The target is Csm2, a bacterial type III-A CRISPR-associated protein, with this sequence: MITQVKLLRNVEDQLDDIVQLAEECIAKTNATQKEITGSQLRNLQNLAAATNSLRALENFIAYQMGRGNIPKEVGNQIMEDFQYLYKKAKEIANNEKADEQFERKLLIEMIQMYLGFLVRKFVAERKGEEK

The starting binder is an antibody Fv, with these chains: VH: EVQLVESGGGLVQPGRSLRLSCAASGFYFSLVSMHWVRQAPGKGLEWVSGINFNGSDIDYADSVKGRFTISRDNAKNSLYLQMNSLRAEDTALYYCAKMTPFPRPGDDDGNYWGQGTLVTVSS VL: DIQMTQSPSSLSASVGDRVTITCRASQSNSKTFNWFQHKPGKAPKLLIYGASNLQSGVPSRFSGSGSGTDFTLTISSLQPEDFATYYCQQIPSYTLFTFGQGTKLEIK

Modelled complex:
Amino acid sequence: MITQVKLLRNVEDQLDDIVQLAEECIAKTNATQKEITGSQLRNLQNLAAATNSLRALENFIAYQMGRGNIPKEVGNQIMEDFQYLYKKAKEIANNEKADEQFERKLLIEMIQMYLGFLVRKFVAERKGEEK
Amino acid sequence: EVQLVESGGGLVQPGRSLRLSCAASGFYFSLVSMHWVRQAPGKGLEWVSGINFNGSDIDYADSVKGRFTISRDNAKNSLYLQMNSLRAEDTALYYCAKMTPFPRPGDDDGNYWGQGTLVTVSS
Amino acid sequence: DIQMTQSPSSLSASVGDRVTITCRASQSNSKTFNWFQHKPGKAPKLLIYGASNLQSGVPSRFSGSGSGTDFTLTISSLQPEDFATYYCQQIPSYTLFTFGQGTKLEIK
């Protein structure tokens, strides 16, 4: 009945896993030691907040990789993490017997959370390394 | 449900060409890297080629460089391998594979293989 | 290309035995070093990732260790279903990976 409550509950249930996913992305790719800035990650986060289109995010990442603003390792890992979140959104929507609209909203919310954690981990780790 | 279905194998003479196809479903194809792996009769697994999510990054095994071309069509959820100048040593079962450098606990679909398509190169 | 050399090429063992398979890589990267099990007629199955992490659903009798260029897969007590070919694998990037030549584990 209350779709917003289901959405928020399911996002909350995934937060620990989403944090881990984002932190592992930074660690696996050695992102803080590559030619990328916190601003590029924030631009991706801002786009995710402004669109419901996974294709728009895919296009942006591909574009920035082609320009050298997102290193290959970082961009490829973010795309793999989006596939993981896509799989999770489909599983959750199926378990809730929810429609495609719920699935899409859930996916975008999880991507937004993931990118927020990604930015925060990147900035925190970058400053630690500068010491 | 992840599915990878290879096709296009067959019997060909040395020096000829074949094009393998792999139809993918059950995952968002344009987000992941894809690979071809082969197994010659009585031999081990040999990686052949890999391509990232949009085709901007591609690698080949030394044994096939200059003869094989990997490609993808994300609109059709399809992976391809164009095999030119085929040799007897290219005889193998060719697998299409979805693979990631960093598998996750509980992600059973993070490493998935088709059933393969047989290529036989013989006079 | 990265070269991967497994030892031994084949091994005969009995149910209950402890088995050790080694792999030497031409380049060091334990973060992308994996072990696979492959049985005829089935897809290869991931056992160990990142040199030492057990994949979900894989029995705890399997373990991995190693660093630098030398890596080891251990099966602490063989079961009948463990007779298969085992491959080490290195994935230096999203578009490139290499298998070792394989180790065939047979019943004695």

The site is a helical surface of Csm2 that mixes hydrophobic residues, such as Leu54, Met65, Met79 and Phe82, with charged ones, such as Glu58, Glu80, Asp81 and Lys87. Numbering runs sequentially along each chain, without an antibody numbering scheme. All structures and binding changes here are computed predictions, not measurements.

## Step 1: Heavy-chain 104, light-chain 94

We begin with tyrosine in place of heavy-chain Arg104 and phenylalanine in place of light-chain Tyr94. The arginine lies against target Leu21 and Tyr84 and pairs with Asp81, close to the like-charged Lys28. Light-chain Tyr94 touches target Glu73, Asn76, Gln77 and Glu80, hydrogen bonding to Gln77. Are these mutations expected to increase affinity?

Yes, an increase is expected, and both carry forward. Heavy-chain Tyr104 keeps the packing and hydrogen bonds to target Gln77, Asp81 and the backbone of Glu80 and Asp81. Light-chain Phe94 gives up its hydrogen bond and target Glu73. Removing charge repulsion may help, though neither mutation is tested alone.

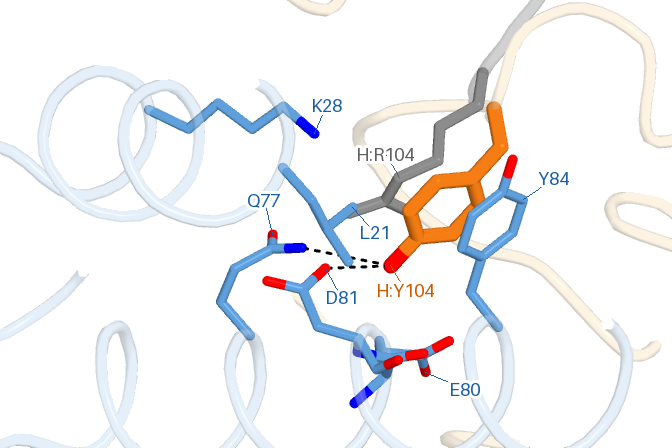
Tyrosine in place of heavy-chain Arg104 near target Lys28 and Asp81, with the old side chain gray, the new one orange and target residues blue. Only one of the repeated predictions is pictured each time, with dashes for its possible hydrogen bonds; the text follows the consensus of the predictions, so the two can differ.

## Step 2: Heavy-chain 31

Heavy-chain Leu31 rests on target Glu58, Met79, Phe82 and Gln83. Would arginine in its place be a step backward?

Yes, predicted binding worsens sharply, and no reliable complex emerges. Burying a charge beside methionine and phenylalanine is probably costly, even with a glutamate nearby.

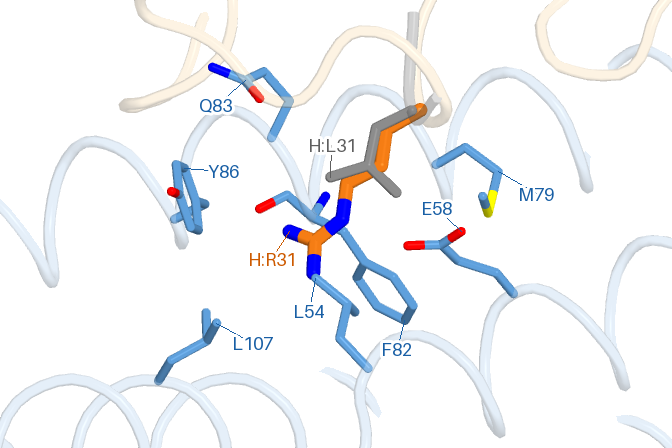
Arginine in place of heavy-chain Leu31, overlaid on the earlier pose near target Met79 and Phe82.

## Step 3: Heavy-chain 53

Heavy-chain Phe53 sits against target Ala62, Met65 and Met79. Is the effect of serine in its place positive, negative or null?

Strongly negative, by prediction, with the binder's placement left uncertain. A small polar side chain presumably cannot cover this hydrophobic patch.

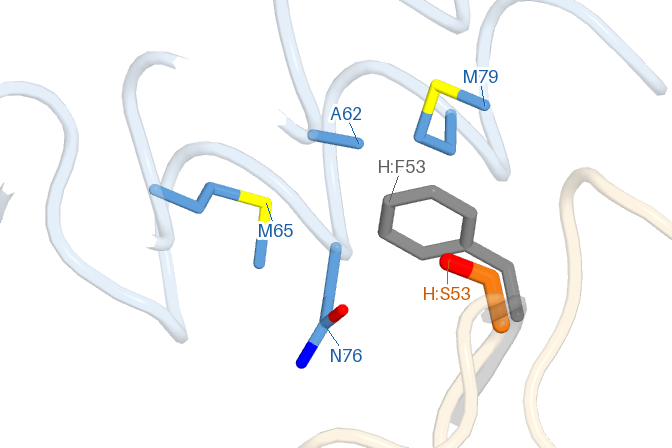
Serine in place of heavy-chain Phe53, overlaid on the earlier pose near target Ala62, Met65 and Met79.

## Step 4: Heavy-chain 53, light-chain 31

Next comes tyrosine in place of heavy-chain Phe53, on that same patch, with leucine in place of light-chain Lys31, which only grazes target Ala27. Does this improve binding?

No, predicted binding is far worse, and no dependable pose is found. The patch may have little room for a hydroxyl, but the light-chain mutation could also contribute.

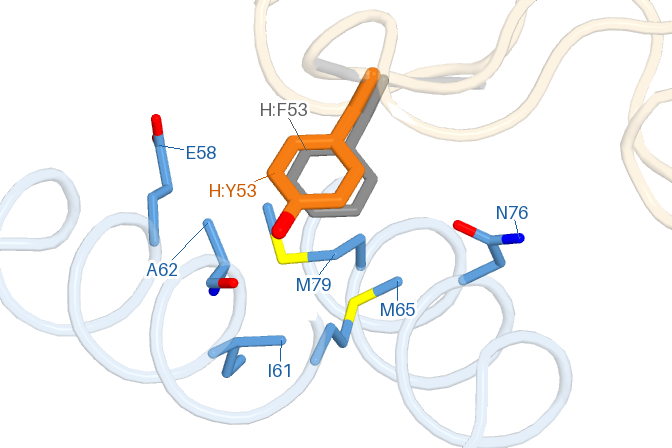
Tyrosine in place of heavy-chain Phe53, overlaid on the earlier pose near target Ile61, Ala62 and Met65.

## Step 5: Heavy-chain 31, light-chain 94

Here we have tyrosine in place of heavy-chain Leu31, beside target Met79 and Phe82, and glutamine in place of light-chain Phe94, which covers target Asn76, Gln77 and Glu80. Would they tighten or loosen the grip?

Loosen it greatly, the model predicts. Heavy-chain Tyr31 touches only target Gln83 and Tyr86, while neighboring binder residues lose target Leu54, Glu58 and Ala62. Light-chain Gln94 hydrogen bonds to target Gln77 and the Glu73 backbone, but these bonds seem not to offset the lost packing.

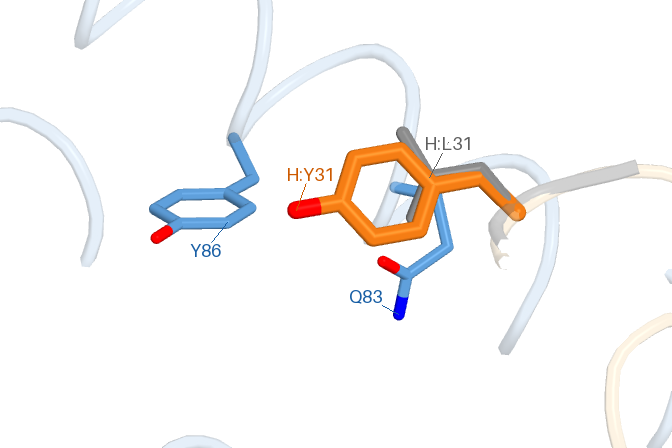
Tyrosine in place of heavy-chain Leu31 near target Gln83 and Tyr86, with the old binder overlaid on the new pose.

## Step 6: Heavy-chain 31 and 104

Consider phenylalanine in place of heavy-chain Leu31, again by target Met79 and Phe82, and arginine in place of heavy-chain Tyr104, which hydrogen bonds around target Asp81. Would skipping this pair mean missing a better binder?

No, it is predicted to bind about as well as the best design so far, which stays. Heavy-chain Phe31 additionally reaches target Leu54. Heavy-chain Arg104 regains its salt bridge to target Asp81, but loses the tyrosine's hydrogen bonds and again approaches Lys28. A gain and a loss may be cancelling.

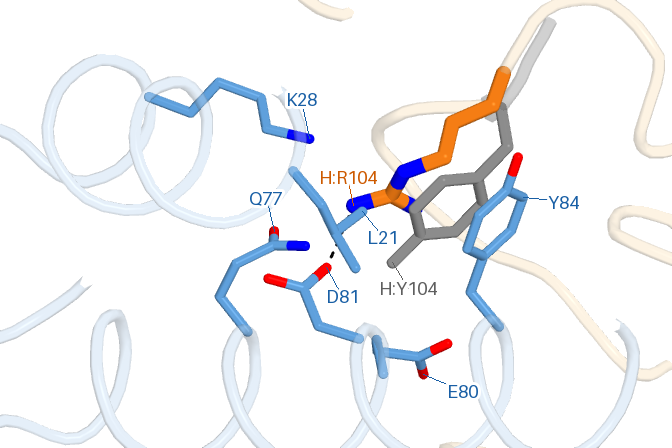
Arginine in place of heavy-chain Tyr104 near target Lys28, Asp81 and Tyr84.

## Step 7: Heavy-chain 54 and 109

This step puts glutamate in place of heavy-chain Asn54, which brushes target Ala62, and tyrosine in place of heavy-chain Asp109, a salt-bridge partner of target Lys87. Is affinity expected to increase?

No; a large decrease is expected, with no trustworthy pose. Losing the salt bridge or bringing a charge toward the hydrophobic patch could each be responsible.

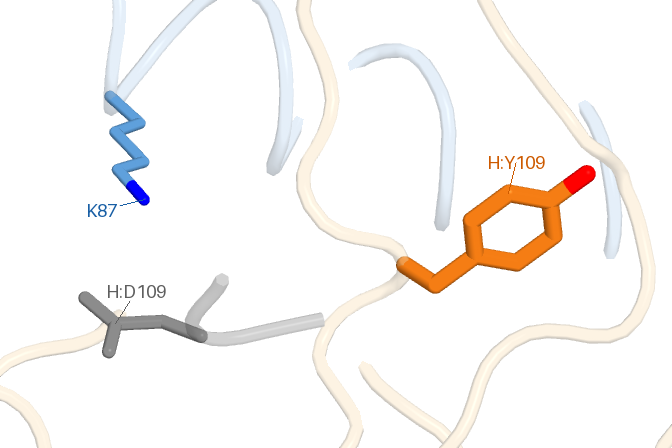
Tyrosine in place of heavy-chain Asp109, overlaid on the earlier pose near target Lys87.

## Step 8: Heavy-chain 31 and 102

Phenylalanine in place of heavy-chain Leu31, by target Met79 and Phe82, now accompanies tyrosine in place of heavy-chain Phe102, which leans on target Lys28. Would this be a step backward?

No, a predicted step forward, and both mutations are kept. Heavy-chain Phe31 gains target Leu54 and lets go of Glu58, which heavy-chain Phe53 picks up. Heavy-chain Tyr102 still leans on target Lys28. Fuller hydrophobic packing is a plausible reason, though the credit cannot be divided.

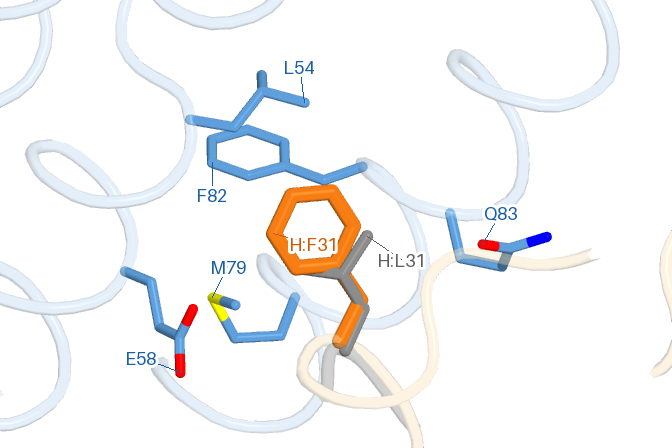
Phenylalanine in place of heavy-chain Leu31 near target Leu54, Met79 and Phe82.

## Step 9: Heavy-chain 31 and 53

Take arginine in place of heavy-chain Phe31 and leucine in place of heavy-chain Phe53. Both rings touch target Met79, the first also reaching Leu54 and Phe82, the second Ala62 and Met65. Is the effect positive, negative or null?

The predicted effect is heavily negative, and the complex is poorly defined. The arginine may suffice to explain this, as in step 2, so we learn little about the leucine.

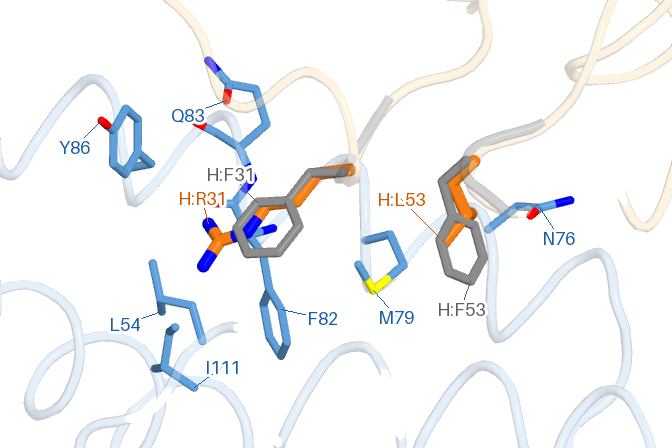
Arginine and leucine in place of heavy-chain Phe31 and Phe53, overlaid on the earlier pose near target Met79 and Phe82.

## Step 10: Heavy-chain 52 and 104

Now we have arginine in place of heavy-chain Asn52, which hydrogen bonds to target Asn76, and leucine in place of heavy-chain Tyr104, which contacts target Leu21, Glu80, Asp81 and Tyr84. Does binding improve?

No, it is predicted to be much worse, without a credible pose. Leucine's side chain cannot hydrogen bond, and arginine may be too long for the asparagine's space; either could matter.

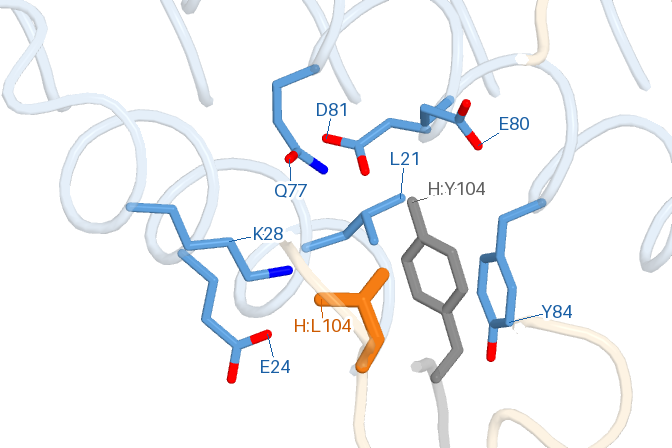
Leucine in place of heavy-chain Tyr104, overlaid on the earlier pose near target Leu21, Asp81 and Tyr84.

## Step 11: Heavy-chain 28

Heavy-chain Tyr28 touches target Leu54 and Tyr86, and its backbone hydrogen bonds to Gln83. Would leucine in its place tighten or loosen the grip?

Tighten it, by prediction, and this becomes the best design so far. Heavy-chain Leu28 keeps the backbone bond and target Tyr86, trading Leu54 for packing against Gln83. Heavy-chain Phe31 shifts contact from target Gln83 to Glu58. The smaller hydrophobic side chain may let the loop settle more comfortably.

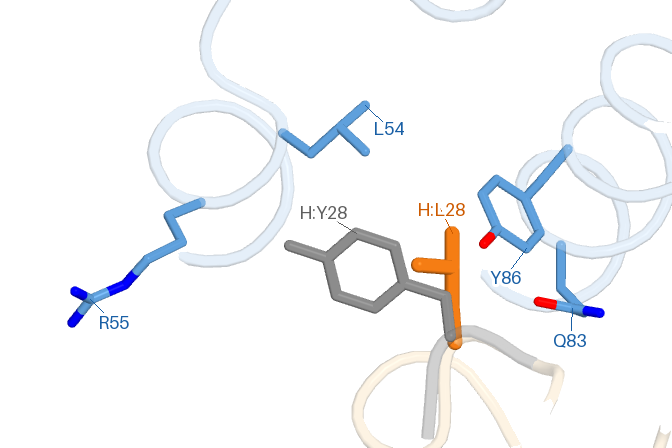
Leucine in place of heavy-chain Tyr28 near target Leu54, Gln83 and Tyr86.

## Step 12: Heavy-chain 28

Suppose we pass over arginine in place of heavy-chain Leu28, which nestles against target Gln83 and Tyr86. Would we miss a better binder?

No; predicted binding declines steeply, and the binder has no clear placement. A long, charged side chain probably suits this spot less well than leucine or tyrosine.

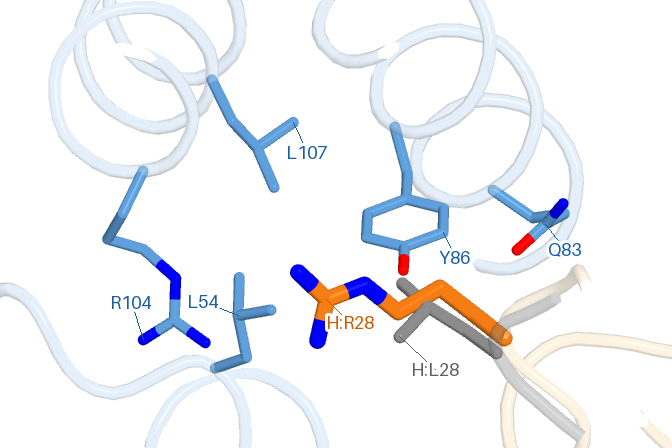
Arginine in place of heavy-chain Leu28, overlaid on the earlier pose near target Tyr86 and Arg104.

## Step 13: Heavy-chain 33 and 53

This pair is proline in place of heavy-chain Ser33, whose backbone hydrogen bonds to target Glu80, and valine in place of heavy-chain Phe53, which spans target Glu58, Ala62, Met65 and Met79. Is an affinity increase expected?

No; a major decrease is expected, with no convincing complex. Proline lacks a backbone amide hydrogen and valine covers less surface than a ring, so both are suspects.

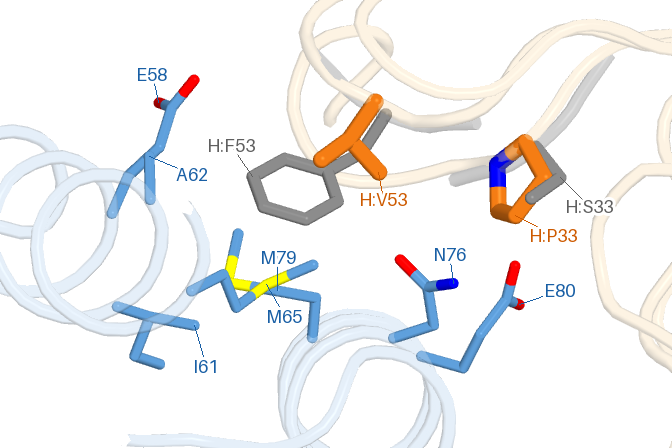
Proline and valine in place of heavy-chain Ser33 and Phe53, overlaid on the earlier pose near target Met65, Met79 and Glu80.

## Step 14: Heavy-chain 31, light-chain 94

We try tryptophan in place of heavy-chain Phe31, which contacts target Leu54, Glu58, Met79 and Phe82, with tyrosine in place of light-chain Phe94, over target Asn76, Gln77 and Glu80. Would that be a step backward?

Yes, modelled binding worsens. Heavy-chain Trp31 adds target Gln83, while heavy-chain Leu28 loses its packing there. Light-chain Tyr94 recovers target Glu73 and the hydrogen bond to Gln77. Crowding by tryptophan is possible, but the contacts do not clearly explain the decline.

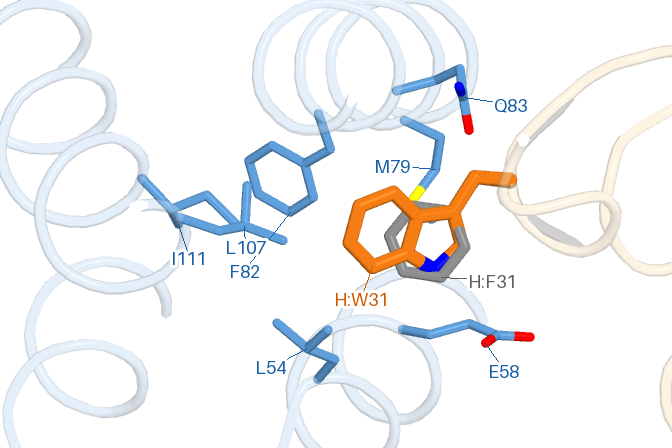
Tryptophan in place of heavy-chain Phe31 near target Leu54, Phe82 and Gln83.

## Step 15: Heavy-chain 100

Heavy-chain Thr100 makes only glancing contact with target Glu80. Is the effect of valine in its place positive, negative or null?

Roughly null, by prediction, so threonine stays. The similarly shaped valine rests against target Glu80, but nonpolar contact with a charged residue probably earns little.

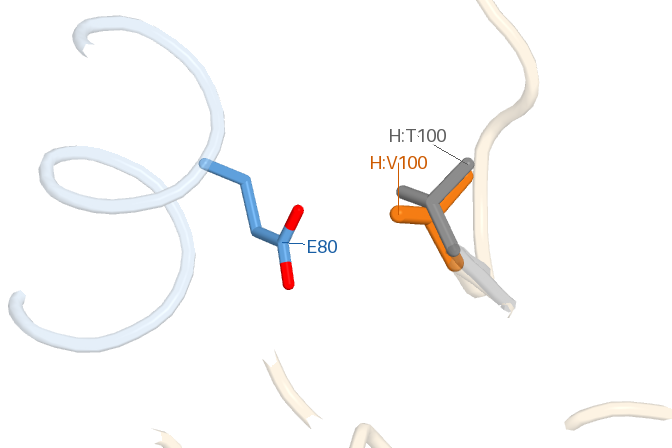
Valine in place of heavy-chain Thr100 beside target Glu80.

## What the predictions favor

The best design overall comes from step 11, with these sequences: VH: EVQLVESGGGLVQPGRSLRLSCAASGFLFSFVSMHWVRQAPGKGLEWVSGINFNGSDIDYADSVKGRFTISRDNAKNSLYLQMNSLRAEDTALYYCAKMTPYPYPGDDDGNYWGQGTLVTVSS VL: DIQMTQSPSSLSASVGDRVTITCRASQSNSKTFNWFQHKPGKAPKLLIYGASNLQSGVPSRFSGSGSGTDFTLTISSLQPEDFATYYCQQIPSFTLFTFGQGTKLEIK

It carries the mutations to heavy-chain Leu28, Phe31, Tyr102 and Tyr104 and light-chain Phe94. Its interface is modelled with confidence, and it is predicted to bind far better than the starting antibody.

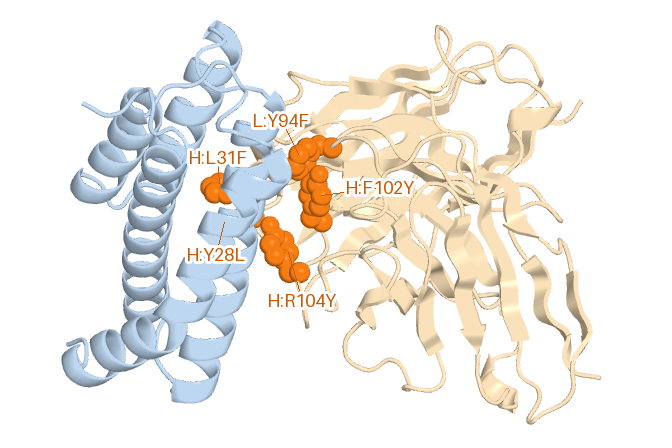
The final complex, with the target pale blue, the binder pale orange and side chains that differ from the start as orange spheres.

The predictions favor well-fitted hydrophobic side chains around target Met79: phenylalanine at heavy-chain 31 toward Leu54 and Phe82, and at heavy-chain 53 toward Ala62 and Met65. Leucine suits heavy-chain 28, against target Gln83 and Tyr86. The favored design also has tyrosines at heavy-chain 104, combining packing with hydrogen bonds around target Asp81, and at heavy-chain 102, against target Lys28. Light-chain Phe94 covers target Asn76, Gln77 and Glu80.

Polar contacts appear worth preserving, although none is tested alone: heavy-chain Ser30 to target Glu58, the heavy-chain Ser33 backbone to target Glu80, heavy-chain Asn52 to target Asn76, and heavy-chain Asp107 and Asp109 to target Lys87.

The clearest things to avoid are arginine at heavy-chain 28 or 31 and serine at heavy-chain 53. Paired mutations also suggest caution with any other replacement of heavy-chain Phe53, and with tyrosine or tryptophan at heavy-chain 31.